Mutating a nanobody against a bacterial cupin

The surface covered by this nanobody was a patch of β-strands and neighbouring loops on a cupin from Gammaproteobacteria, where aliphatic and aromatic side chains lay alongside polar and charged ones. Every structure and binding effect described here was computed, and none was measured in a laboratory.

Target sequence: MSIFHPERLPDLELVGYLHRWCVIPRSRGKNQYLHHILSGDEPVFHDHPWDFRSLILSGGYTEMTPEGPVERNPGDVYDKTATDLHYIATVKPDTWTMIFTGPTIRDWGFQIDGQWIAHEAYENRPLTAITRNGYDHDSM

Starting nanobody: QVQLVESGGALVQPGGSLRLSCAASGFTLIFSFVRWYRQAPGKEREWVAGMNQLFSKPSYEDSVKGRFTISRDDARNTVYLQMNSLKPEDTAVYYCNVVNENDYWGQGTQVTVSS

Computed backbone of the complex, before any changes:
Amino acid sequence: MSIFHPERLPDLELVGYLHRWCVIPRSRGKNQYLHHILSGDEPVFHDHPWDFRSLILSGGYTEMTPEGPVERNPGDVYDKTATDLHYIATVKPDTWTMIFTGPTIRDWGFQIDGQWIAHEAYENRPLTAITRNGYDHDSM
Amino acid sequence: QVQLVESGGALVQPGGSLRLSCAASGFTLIFSFVRWYRQAPGKEREWVAGMNQLFSKPSYEDSVKGRFTISRDDARNTVYLQMNSLKPEDTAVYYCNVVNENDYWGQGTQVTVSS
Repeated sequence: MSIFHPERLPDLELVGYLHRWCVIPRSRGKNQYLHHILSGDEPVFHDHPWDFRSLILSGGYTEMTPEGPVERNPGDVYDKTATDLHYIATVKPDTWTMIFTGPTIRDWGFQIDGQWIAHEAYENRPLTAITRNGYDHDSM
Repeated sequence: QVQLVESGGALVQPGGSLRLSCAASGFTLIFSFVRWYRQAPGKEREWVAGMNQLFSKPSYEDSVKGRFTISRDDARNTVYLQMNSLKPEDTAVYYCNVVNENDYWGQGTQVTVSS
């Protein structure tokens, strides 16, 4: 049984942005991710390759959606389908979440100037990625 | 096989104490947010206390602060609500709620504070 706290290094570390622990073995089926969120996303709407539930464990953030901003606080839970658009803007200190995903059902991408662009084709800001335990950052 | 079972409710005099338990099986509480709610007759269910199992940072409804303490026992996969200095207005059915990939509710345990 793995205890939460940082004695175990994350399986994926996007330096300065997001740390991810795979709570169960990662697959194209259901996944459970623990996230330490250090900063918000690029302010560009994106979607996901799977449906998911987010549970805010501590801290919190402002979620931007096409319908406007939503404040997400500890204890909040919300569900998204894979095609729902959002991004995370303002992130409070010590923000931790659990993400419960469904199976991978599509590619994902960004909504830019009214057009959807696959994440592979989008020029993201440079981020240093550190992977551990066989984590494949390029698979979904 | 996922179960959530409350216990510990009883009849107690004002000023007394009770300890409620919420035992989970079939999943670990470590990756969950745990809450206690209560519902008095004729009233809506109200939030009492909560904590995530990762950070052990509890929060409480104002009327129970300083009297109630939520805690956990990872080895038993169990969350507790220690209730001290009980008042008649604490009389209610107390429910355990656990949120993770699903939203689980127990069946409730009756607490009655009466002289």

Residues are numbered sequentially along each chain, not by an antibody scheme. All three of the nanobody's binding loops, CDR1, CDR2 and CDR3, met the target. Each round mutated the current lead, meaning the best design up to that point.

Round 1 combined I30K, F55L and N100Y. In CDR1, Ile30 had grazed the target's N-terminus, and in CDR2, Phe55 had rested on target Trp96. In CDR3, Asn100 had touched target Phe100 and made a backbone hydrogen bond to target Arg53. The predicted consequence was stronger binding, and the variant became the current lead. In a shifted pose, Tyr100 kept those contacts, hydrogen-bonded to target Gln32 and packed against both it and target Met98. Binder Leu55 met target Ile3 and Phe4, while binder Lys30 had no stable partner. Tyrosine's ring and hydroxyl plausibly suited this mixed surface, though no mutation could be credited alone.

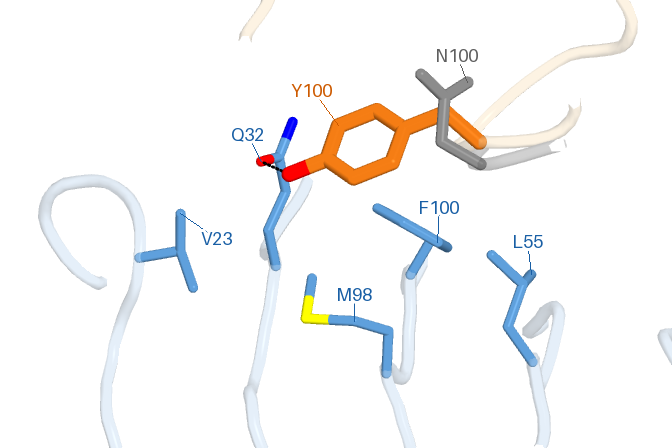
N100Y, with the old side chain in gray, the new one in orange, and target residues including Gln32, Met98 and Phe100 in blue. Only one of the repeated predictions is pictured each time, with dashes for its possible hydrogen bonds; the text goes by what most predictions agree on, which may be fewer bonds.

Round 2 tried F31V in CDR1, where Phe31 had nestled among target Phe4, Val23, Leu34, Leu57 and Met98. Once it was introduced, the modelled interaction weakened sharply. Valine only brushed target Leu55, Leu57 and Met98, and was probably too short to fill this hydrophobic hollow.

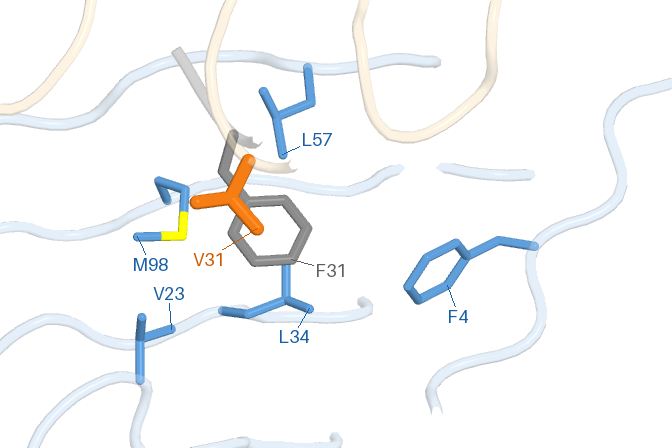
F31V among target Phe4, Val23, Leu34, Leu57 and Met98.

Round 3 paired Q53N in CDR2 with N102D in CDR3. Gln53 had leaned on target Pro74, and Asn102 had skimmed target Arg53. Benchmarked against the current lead, the variant ranked higher for predicted binding and replaced it. Asn53 made no lasting contact, and Asp102 still only skimmed the arginine. Elsewhere, binder Glu101 gained a salt bridge to target Lys30, and binder Lys30 reached target Phe4. The mutated residues' own contacts did not explain the gain.

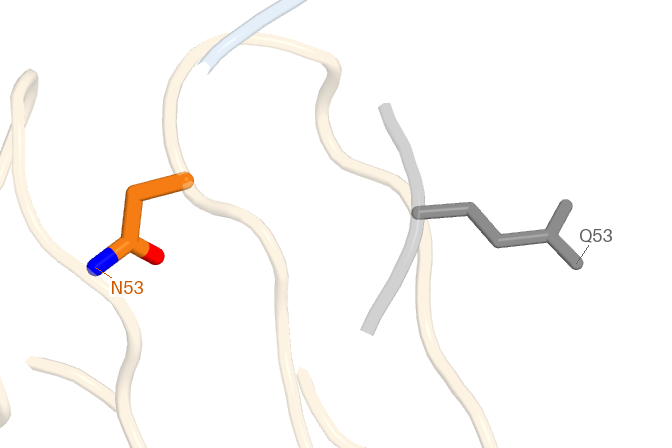
Q53N, with the old binder laid onto the new pose and no target residue near enough to draw.

Round 4 tested F31I, replacing the ring that lay against target Phe4, Leu34, Leu57 and Met98. Introduced into the current lead, it produced a large loss in predicted binding. No reliable pose emerged, suggesting that hydrophobicity without phenylalanine's shape was not enough.

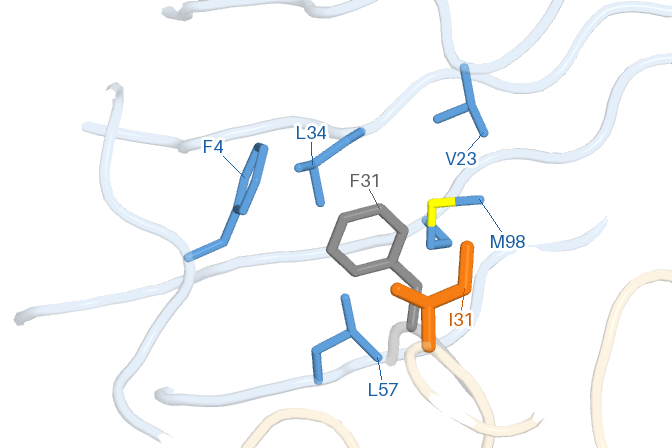
F31I beside target Phe4, Leu34, Leu57 and Met98.

Round 5 made Y100E, where Tyr100 had engaged target Gln32, Arg53, Met98 and Phe100. The computed consequence was much weaker binding. The nanobody could not be placed with confidence; glutamate probably sacrificed the ring's packing and set a charge against nonpolar side chains.

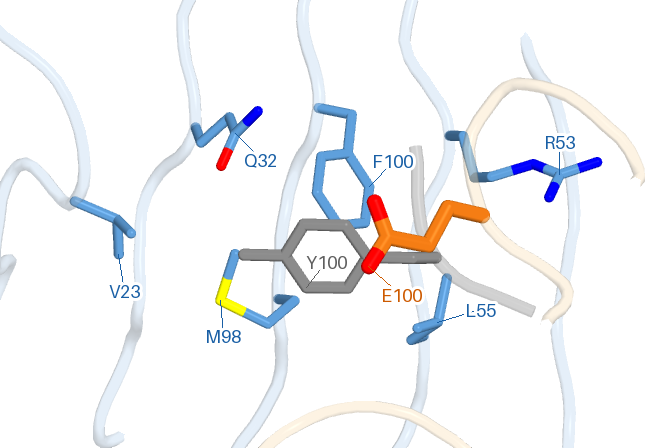
Y100E laid onto the earlier pose, near target Gln32, Arg53, Met98 and Phe100.

Round 6 applied F31V to the newer lead, whose Phe31 contacted target Phe4, Leu34, Leu57 and Met98. Once valine was in place, the predicted interaction weakened greatly. Only the Met98 contact survived, again pointing to an underfilled hollow.

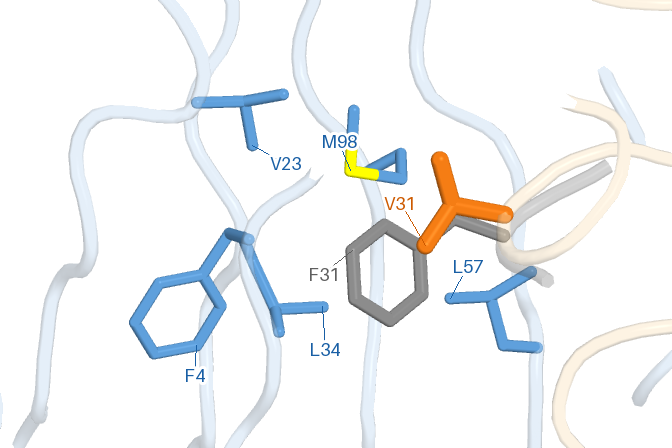
F31V with target Phe4, Leu34, Leu57 and Met98.

Round 7 introduced V99Y in CDR3, where Val99 had sat against target Val77. Compared with the current lead, the variant ranked far lower for predicted binding. Its pose was uncertain, perhaps because tyrosine was too bulky for the space.

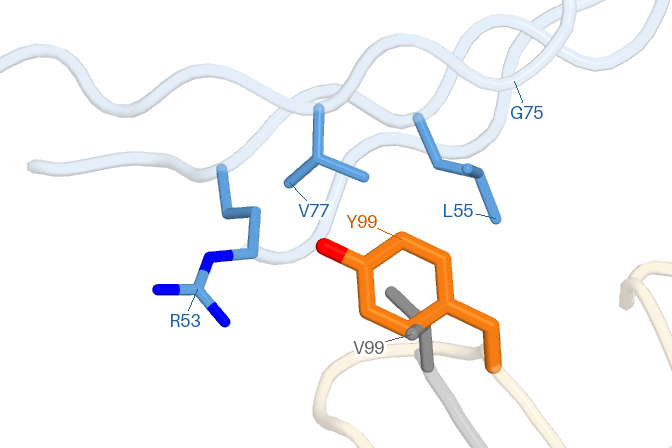
V99Y near target Arg53, Leu55, Gly75 and Val77.

Round 8 tried F33N in CDR1, where Phe33 had covered target Leu55, Leu57 and Gly75. The mutation produced a steep loss in modelled binding. No dependable pose remained, and a small polar amide was presumably a poor partner for the leucines.

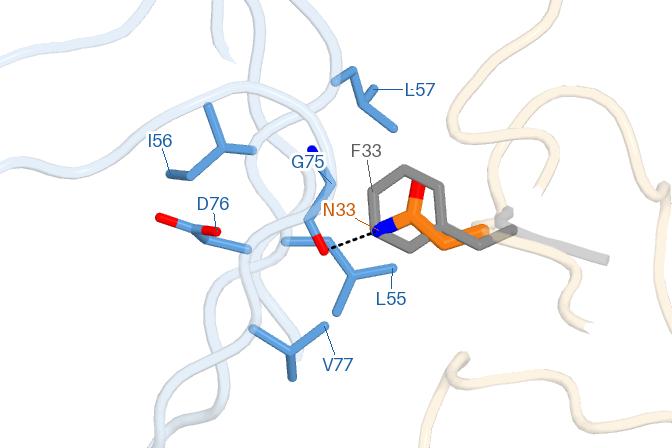
F33N near target Leu55, Leu57 and Gly75.

Round 9 combined F33I, D102T and D103N. Phe33 had covered that same patch, while in CDR3 Asp102 had grazed target Arg53 and Asp103 had formed a salt bridge with it. The predicted consequence was greatly weakened binding. Ile33 lost target Leu57, Thr102 stayed marginal, and Asn103 offered the arginine only a hydrogen bond. The bridge from binder Glu101 to target Lys30 also vanished. Reduced packing and lost charge pairing may both have contributed.

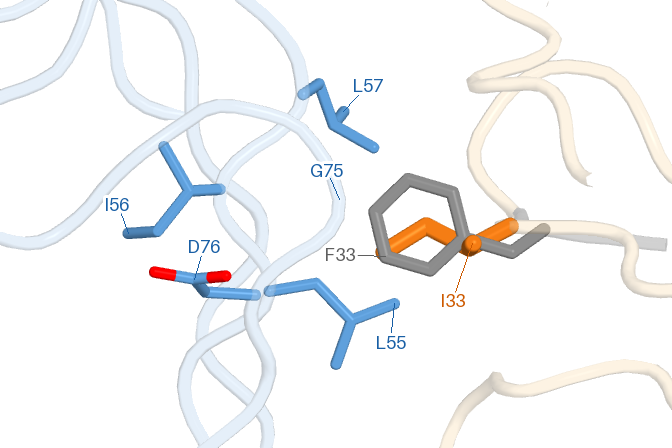
F33I beside target Leu55, Leu57 and Gly75.

Round 10 tested L54F in CDR2, where Leu54 had touched target Phe4, Leu57 and Trp96. Once it was introduced, the modelled interaction strengthened, and this variant became the current lead. Phe54 kept those partners and added target Ser58. The broader ring probably covered this aromatic patch more fully, outweighing the lost packing of binder Lys30 on target Phe4 and binder Tyr100 on target Gln32.

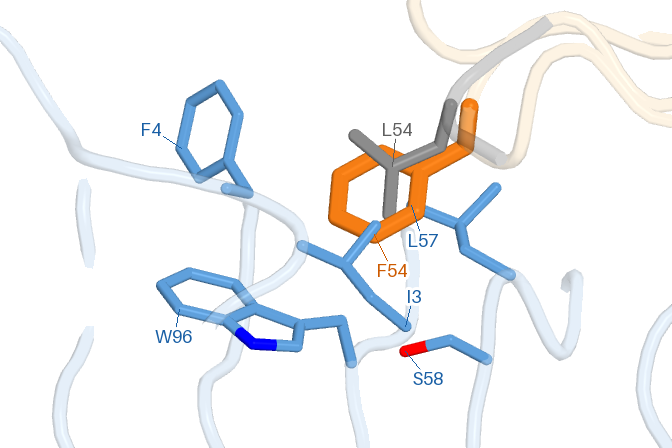
L54F among target Phe4, Leu57, Ser58 and Trp96.

Round 11 paired F31W with D102N. Phe31 had occupied its hollow, and Asp102 had lightly touched target Arg53. Benchmarked against the current lead, the pair ranked far lower for computed binding. Trp31 kept target Phe4 and Met98 but lost Leu34 and Leu57. Asn102 remained peripheral, and binder Glu101 gained a hydrogen bond to target Gln32. Tryptophan may have been too large to seat properly, although its effect was not isolated.

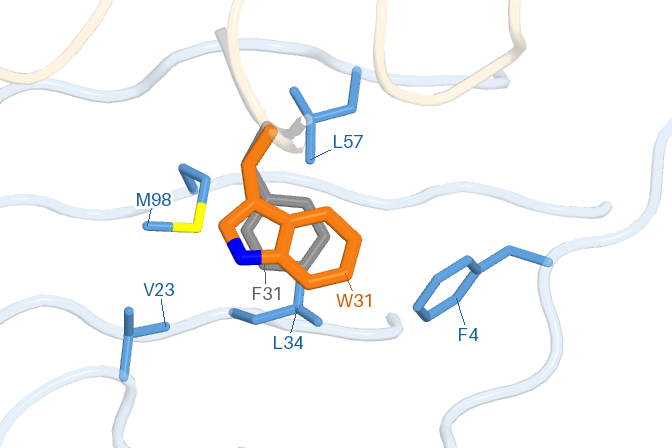
F31W among target Phe4, Leu34, Leu57 and Met98.

Round 12 made N52R and L55N in CDR2. Asn52 had hydrogen-bonded to the backbone of target Leu57, and binder Leu55 had rested on target Ser58. Together they produced a large loss in predicted binding, with no trustworthy pose. A long arginine might not have reproduced the close backbone bond, but either mutation could have been responsible.

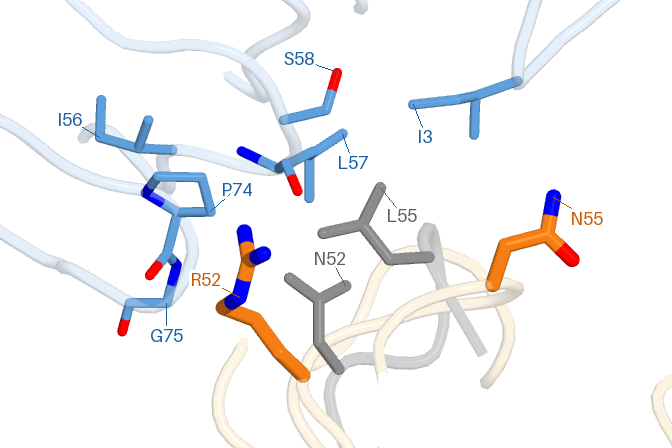
N52R and L55N laid onto the earlier pose, near target Leu57 and Ser58.

Round 13 combined L55N, Y100R and D102A. Binder Leu55 had met target Ser58, Tyr100 had spanned target Gln32, Met98 and Phe100, and Asp102 had brushed target Arg53. The modelled consequence was far weaker binding. The pose was unresolved and the causes inseparable, though losing the tyrosine echoed round 5.

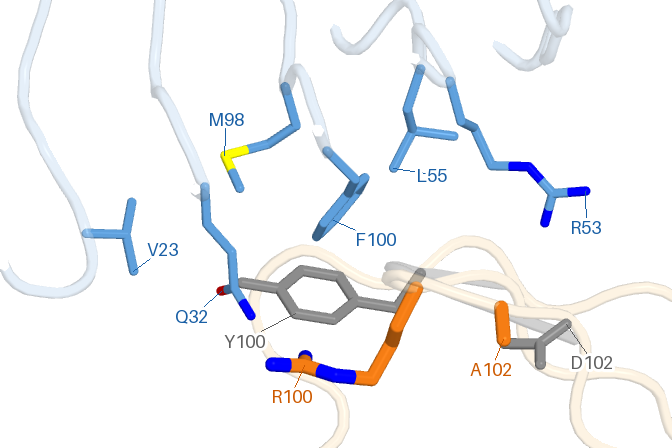
Y100R and D102A near target Gln32, Arg53, Met98 and Phe100.

Round 14 tried D102S alone, at the fringe of target Arg53. Once it was introduced, the predicted interaction persisted about unchanged, and the current lead was kept. Serine grazed the arginine much as aspartate had, and binder Lys30 regained target Phe4. A negative charge at position 102 thus appeared dispensable.

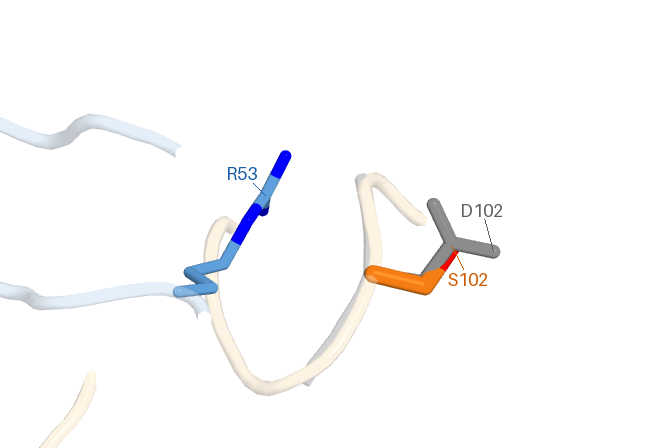
D102S beside target Arg53.

Round 15 paired F54I with E101N. Phe54 had contacted target Phe4, Leu57, Ser58 and Trp96, and Glu101 had lain against target Phe100. Set against the current lead, the variant ranked much lower for predicted binding. Asn101 retained its neighbour, but Ile54 lost target Ser58 and Trp96, and binder Phe31 lost target Leu57. Thinner packing was a likely cause, though removing the charge may also have mattered.

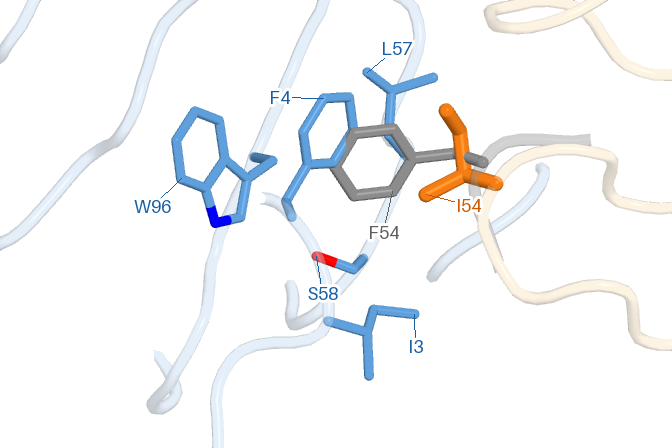
F54I among target Phe4, Leu57, Ser58 and Trp96.

Round 16 combined F31D, E101W and D102Q, whose original residues had respectively filled the hollow, touched target Phe100 and skimmed target Arg53. Introduced into the current lead, they produced a severe loss in computed binding. No credible pose was found. Burying aspartate among nonpolar residues was probably costly, but the other mutations could not be excluded.

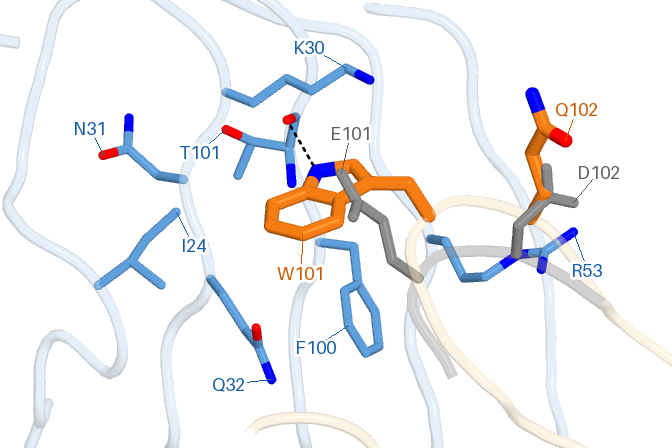
E101W and D102Q near target Lys30, Gln32, Arg53 and Phe100.

Round 17 made F31T and F33W, replacing the CDR1 rings that shared target Leu57 and reached target Met98 and Leu55, respectively. The predicted consequence was much weaker binding, without a settled pose. Threonine probably underfilled the hollow as valine had, while tryptophan's own effect remained unknown.

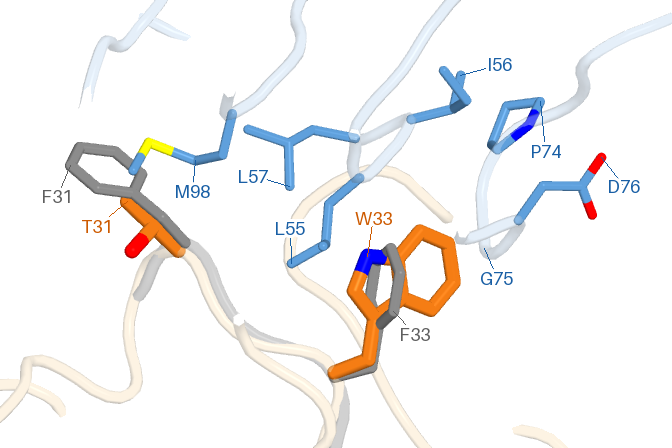
F31T and F33W laid onto the earlier pose, near target Leu55, Leu57, Gly75 and Met98.

The best design was the lead from round 10, carrying I30K, Q53N, L54F, F55L, N100Y and N102D. It ranked far above the starting nanobody for predicted binding, and its interface was modelled with confidence.

Final nanobody: QVQLVESGGALVQPGGSLRLSCAASGFTLKFSFVRWYRQAPGKEREWVAGMNNFLSKPSYEDSVKGRFTISRDDARNTVYLQMNSLKPEDTAVYYCNVVYEDDYWGQGTQVTVSS

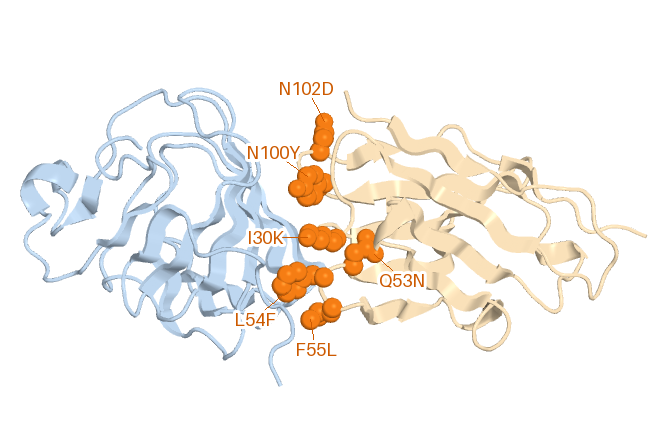
The final complex, with the target in pale blue, the binder in pale orange and side chains that differ from the start as orange spheres.

Overall, the predictions favored well-fitted aromatic rings over this cupin's nonpolar surface. Binder Phe31 filled the hollow formed by target Phe4, Leu34, Leu57 and Met98, binder Phe33 covered target Leu55 and Leu57, and binder Phe54 reached target Ser58 and Trp96. Binder Tyr100 joined ring packing with a hydrogen bond to target Gln32. Around those rings, the favored design kept a compact Val99 against target Val77, Asn52 bonded to the backbone of target Leu57, and an acidic Asp103 paired with target Arg53, although the last two were never mutated alone. Binder position 102 tolerated serine. The predictions argued against every tested replacement of binder Phe31, against trading the other rings for smaller or charged side chains, and against a bulky ring at binder position 99.